The binder covered a mostly helical surface on an HK97 gp10 family phage protein from Hyphomicrobiales. Two helical stretches offered hydrophobic side chains, small polar groups and several arginines, with loops alongside. The binder was a 113-residue nanobody, numbered here sequentially along its chain rather than by an antibody scheme.

Target sequence: MGNDGLDDLMKAFDRVKKAPRDAVLKALATSAESIASTQRVLAPQDTGALKQSITVTMPGQSTPPYSQPGGNRVAGPAEVIITVGDADTRYPHIIEYGTSKADAQPFFWPGFRLQRKRAQQRIDRAGRKAIRDAWKGTTSQ

Starting nanobody: DVQLQASGGGSVQAGGSLRLSCVASQNLSDDYILGWYRQVPGSQRERVALIFEGKTFYAGSVEGRFTISRDNAKNSIYLQMNNLKPEDSAVYYCRAHYDGSYWGQGTQVTVSS

At the start, the nanobody's Ile33 (CDR1), Leu50 and Phe52 (CDR2) rested on a hydrophobic patch formed by target Val41, Leu42 and Leu114. Its Glu53 (CDR2) and Asp99 (CDR3) formed salt bridges with target Arg113 and Arg122, respectively. All structures and binding outcomes described here were computed, and none was measured.

## Round 1

Variant D31E+I33G+D99E showed a large predicted loss in affinity against the target. It could not be placed reliably, so its new contacts were unknown. Previously, Asp31 in CDR1 had grazed target Leu114 and Arg118, Ile33 had covered the hydrophobic patch, and Asp99 had bonded to target Ser34 and Arg122. Glycine has no side chain to cover that patch, a plausible cost, but the mutations were not separated.

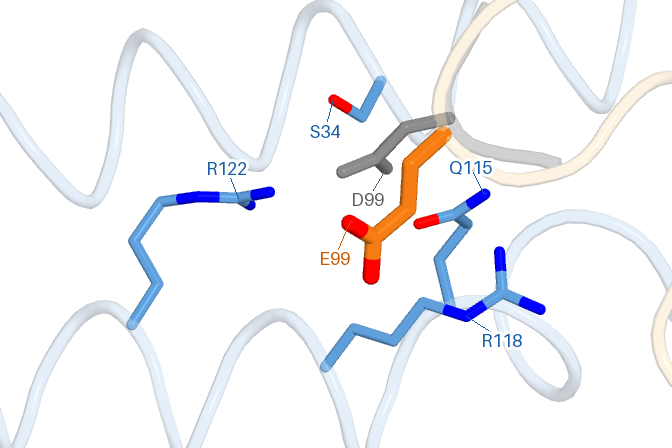
D99E near target Ser34, Arg118 and Arg122, with the variant laid onto the earlier pose (in close-ups, old side chains are gray, new ones orange and target residues blue). The close-ups each come from a single predicted structure, whose polar contacts are dashed; some don't hold up in repeat predictions, and the text doesn't count them.

## Round 2

Once I33V+Y98V was introduced, the nanobody became a tighter predicted binder and the new running best. Val33 kept only the contact with target Leu42. In CDR3, Val98 gave up tyrosine's hydrogen bonds to target Arg118 but still packed against it, while its backbone bonded to target Thr38 and Gln115. The binder's Asp31 gained a salt bridge to Arg118 and packing on Leu114, and its Phe57 reached target Pro106. The smaller side chains may have let the loops settle better.

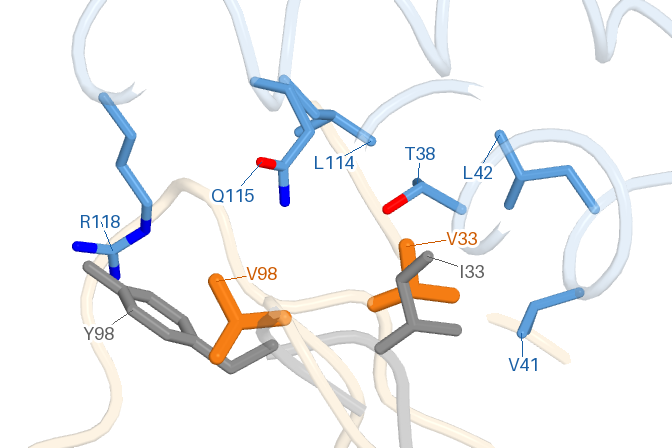
Y98V and I33V with target Thr38, Val41, Leu42, Leu114, Gln115 and Arg118.

## Round 3

V98I, placed in the running best, seemed inconsequential for predicted binding and was not kept. Isoleucine, also β-branched, preserved valine's contacts. The binder's Asp31 lost its hold on target Leu114 and Arg118, while Asp99 picked up a salt bridge to Arg118, perhaps in compensation.

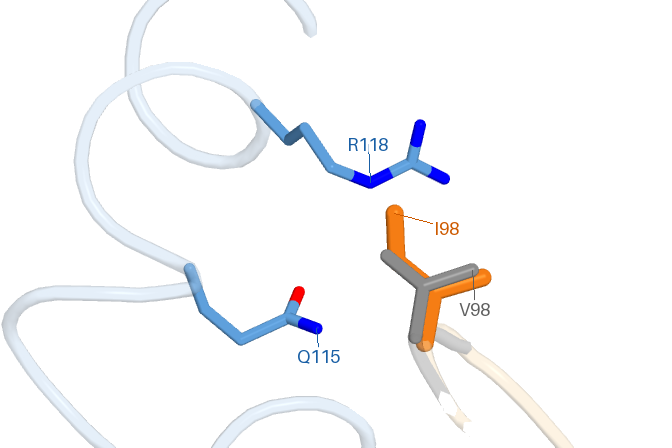
V98I beside target Gln115 and Arg118.

## Round 4

The expected effect of E53Q on affinity was strongly detrimental, and no dependable pose emerged. Glu53 had paired with target Arg113 and lain against Leu114. Glutamine is nearly the same shape but neutral, which suggested that negative charge mattered here.

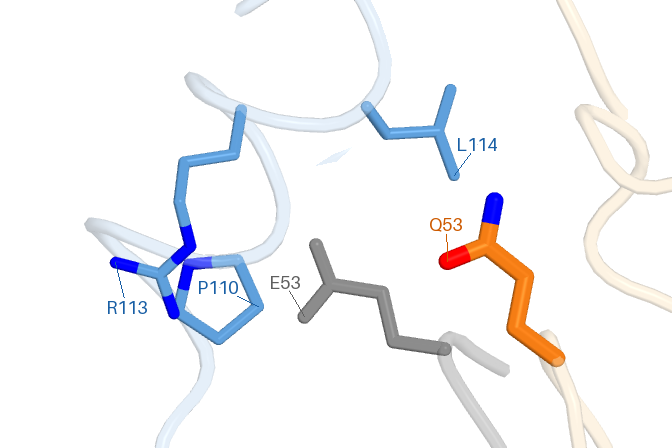
E53Q with target Pro110, Arg113 and Leu114.

## Round 5

For S29E+D31E, predicted affinity stayed level, and the running best stood. In CDR1, Ser29 had only brushed target Arg118, and Glu29 found no stable partner. Glu31 packed on Arg118 but lost aspartate's salt bridge and its contact with target Leu114. The binder's Asp99 again took over the pairing with Arg118.

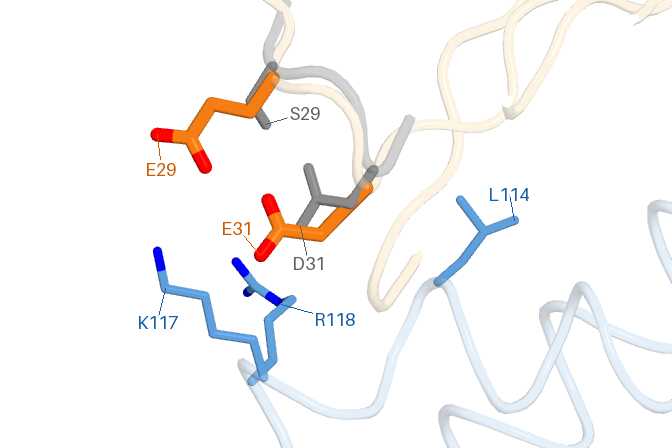
D31E and S29E near target Leu114, Lys117 and Arg118.

## Round 6

Variant F52R showed a steep drop in computed affinity and could not be positioned with confidence. Phe52 had nestled against target Leu42, Pro110 and Leu114. Arginine probably failed because it brought a positive charge onto that nonpolar surface, close to target Arg113.

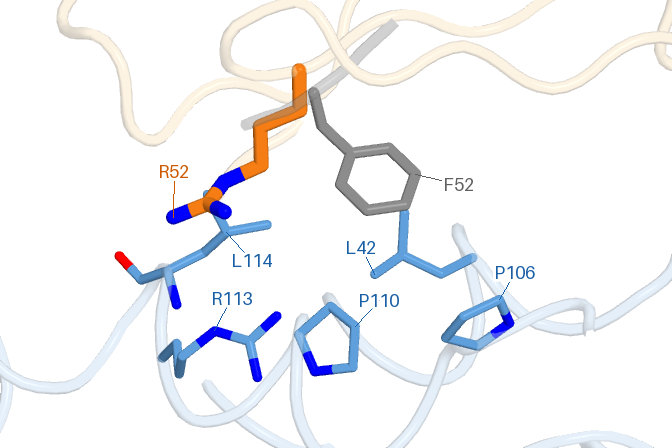
F52R, laid onto the earlier pose, among target Leu42, Pro106, Pro110, Arg113 and Leu114.

## Round 7

With E53D+K55R+D99E introduced, the nanobody was predicted to bind more tightly and became the running best. The longer Glu99 kept the bridge to target Arg122 and added packing on Arg118, which also gained a hydrogen bond from the binder's Ser29. Asp53 stayed on target Leu114 but lost the bridge to Arg113. In CDR2, Lys55 had lacked a steady partner, and Arg55 now sat near the like-charged target Arg113. These mixed changes did not clearly explain the gain.

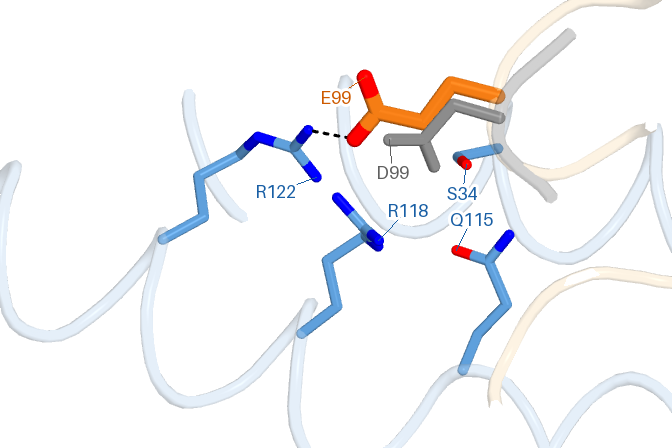
D99E with target Ser34, Gln115, Arg118 and Arg122.

## Round 8

F57S+H97T appeared highly unfavorable to predicted binding and gave no trustworthy pose. Phe57 in CDR2 had only skimmed target Gln105, whereas His97 in CDR3 had hydrogen-bonded to target Ser37 and packed on Ser37, Thr38 and Val41. Losing the histidine ring was the likelier cost, although neither mutation was tried alone.

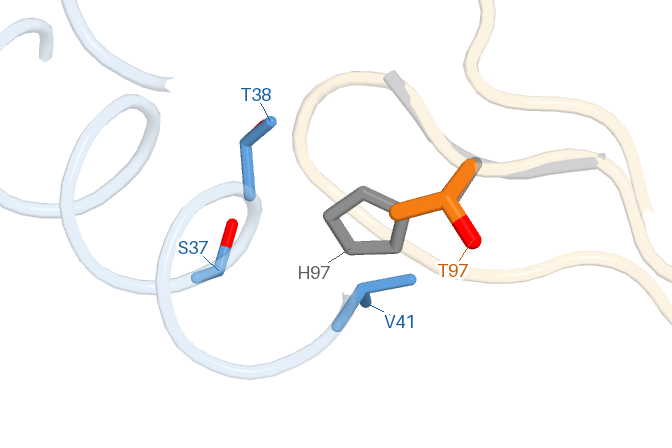
H97T, laid onto the earlier pose, beside target Ser37, Thr38 and Val41.

## Round 9

The modelled effect of D31E+V98Y on affinity was severely detrimental. Glu31 lost the salt bridge and merely grazed target Leu114 and Arg118. Tyr98 hydrogen-bonded to Arg118, but its backbone lost bonds to target Ser34 and Thr38, and the binder's Ser29 let go of Arg118. Since Glu31 had been tolerated in round 5, the bulky tyrosine was the stronger suspect.

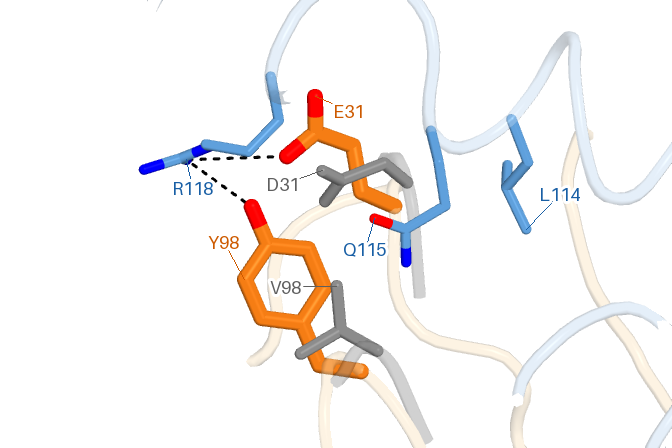
V98Y and D31E with target Leu114, Gln115 and Arg118.

## Round 10

For S29D+D31T+D53E, the affinity prediction was flat, so nothing was carried forward. Glu53 restored the salt bridge to target Arg113. Meanwhile, Thr31 replaced the bridge to target Arg118 with a hydrogen bond, and Asp29 lost serine's bond to that arginine. Gains and losses may have cancelled.

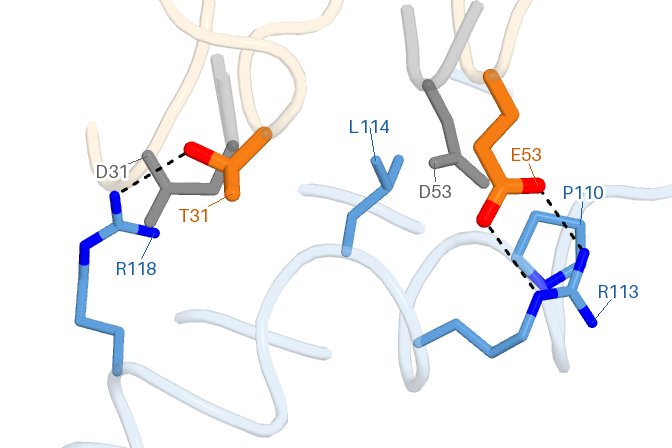
D53E and D31T with target Pro110, Arg113, Leu114 and Arg118.

## Round 11

Variant D31P+R55Y+R95K lost a great deal of predicted affinity. Pro31 could not form aspartate's salt bridge to target Arg118, and Tyr55 removed the like-charge pairing but hardly reached target Arg113. In CDR3, Lys95 only brushed target Val41, where arginine had packed. The binder's Glu99 gained a bridge to Arg118, but Ser29 and Val98 lost their contacts with it. No single cause could be assigned.

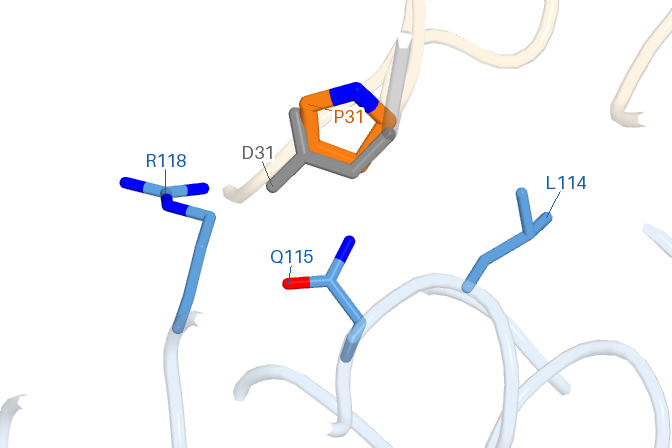
D31P near target Leu114, Gln115 and Arg118.

## Round 12

Once E99D was introduced, the nanobody was neither a tighter nor a weaker predicted binder, and Glu99 stayed. Aspartate exchanged packing on target Arg118 for a hydrogen bond to Ser34 while keeping the bridge to Arg122. Either acid apparently served, so D99E alone was unlikely to explain round 7.

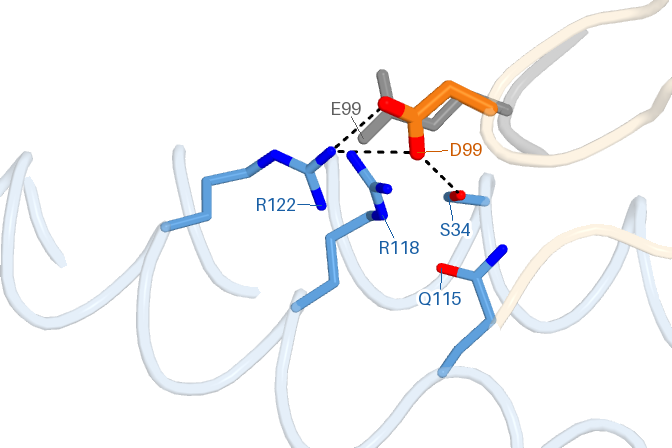
E99D with target Ser34, Gln115, Arg118 and Arg122.

## Round 13

S29V+L50Q, placed in the running best, seemed very unfavorable to computed binding. Val29 lacked the hydroxyl that had bonded to target Arg118. Gln50 left target Leu42 to pack on Val41 and bond to its backbone, while the binder's Asp53 and His97 each lost a contact. A polar amide may have suited the hydrophobic patch poorly, though its effect was not isolated.

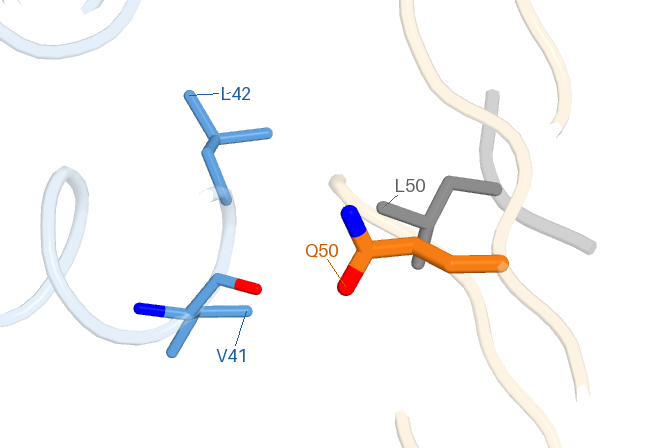
L50Q beside target Val41 and Leu42.

## Round 14

The expected effect of F57Y+H97F+V98Y on affinity was heavily detrimental. Tyr57 gained packing on target Leu42 and a bond to the Pro106 backbone. However, Phe97 could not keep histidine's hydrogen bond to target Ser37, and Tyr98 lost all of valine's backbone bonds and its packing on target Arg118. The two bulkier rings may have unseated CDR3.

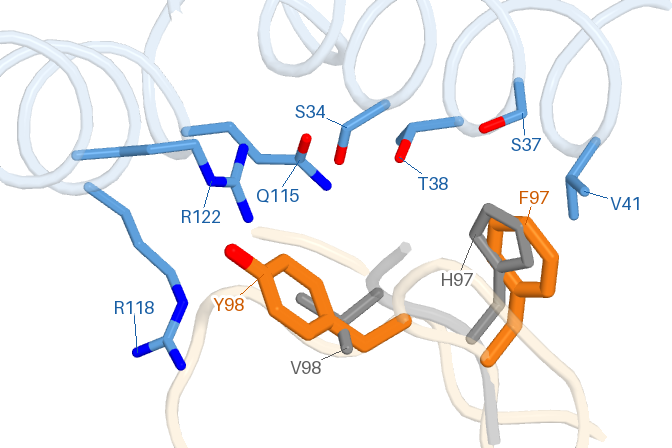
V98Y and H97F with target Ser34, Ser37, Thr38, Val41, Gln115, Arg118 and Arg122.

## Round 15

For F57K, predicted affinity went up, making it the running best. Where phenylalanine had scarcely met target Gln105, lysine hydrogen-bonded to the backbones of target Leu42 and Pro106. Its flexible chain and charged amino group probably suited those carbonyl oxygens, and this single mutation could take the credit.

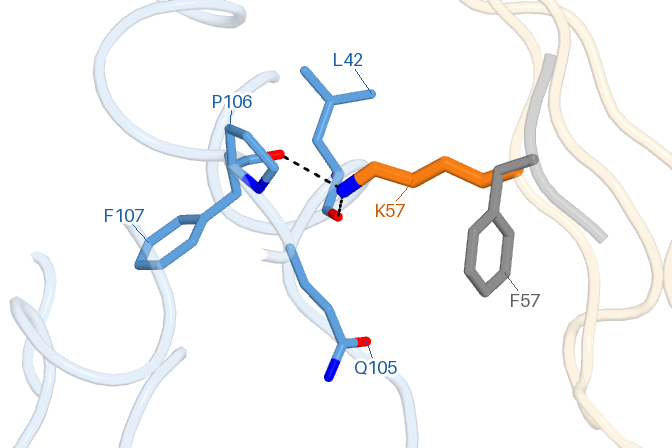
F57K with target Leu42, Gln105, Pro106 and Phe107.

## Round 16

Variant V33N+R55V+E99D showed a predicted loss in affinity and was set aside. Asn33 kept target Leu42 but lost Val41, Val55 made no lasting contact, and the binder's Asp31 left target Leu114. Asp99 retained the bridge to target Arg122. Because E99D alone had been neutral, the polar Asn33 or the loss of Arg55 was more likely responsible.

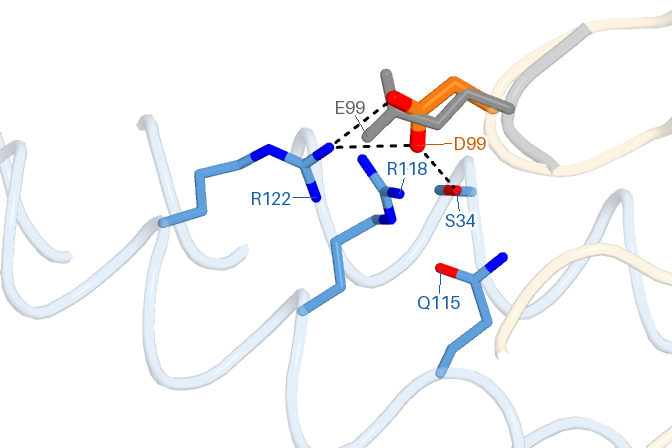
E99D near target Ser34, Gln115, Arg118 and Arg122.

## What the target favored

The best design came from round 15 and carried I33V+E53D+K55R+F57K+Y98V+D99E. It was predicted to bind far better than the start, with moderate confidence in its interface.

Final nanobody: DVQLQASGGGSVQAGGSLRLSCVASQNLSDDYVLGWYRQVPGSQRERVALIFDGRTKYAGSVEGRFTISRDNAKNSIYLQMNNLKPEDSAVYYCRAHVEGSYWGQGTQVTVSS

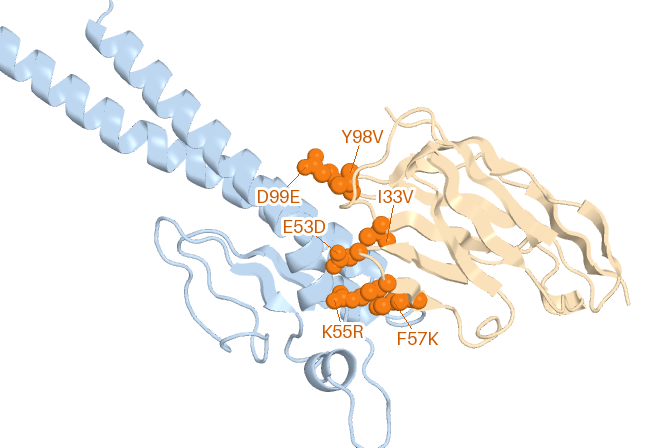
The whole final complex, with the target pale blue, the binder pale orange and side chains that differ from the start as orange spheres.

The predictions favored nonpolar side chains at binder positions 33, 50 and 52 over the target's Val41 and Leu42. They favored an acid at 53, near target Arg113, and either acid at 99, facing target Arg122. Target Arg118 accepted several arrangements, finally engaging the binder's Ser29, Asp31, Val98 and Glu99.

The best design also used Lys57 and framework Arg47 to donate hydrogen bonds to the target backbone, although Arg47 was never varied. In CDR3, the predictions favored His97 against target Ser37, Thr38 and Val41, followed by valine or isoleucine at 98.

The clearest changes to avoid were arginine at binder position 52 and neutral glutamine at 53. With less certainty, because the mutations came in groups, the predictions also argued against glycine or asparagine at 33, glutamine at 50, replacing His97, and tyrosine at 98.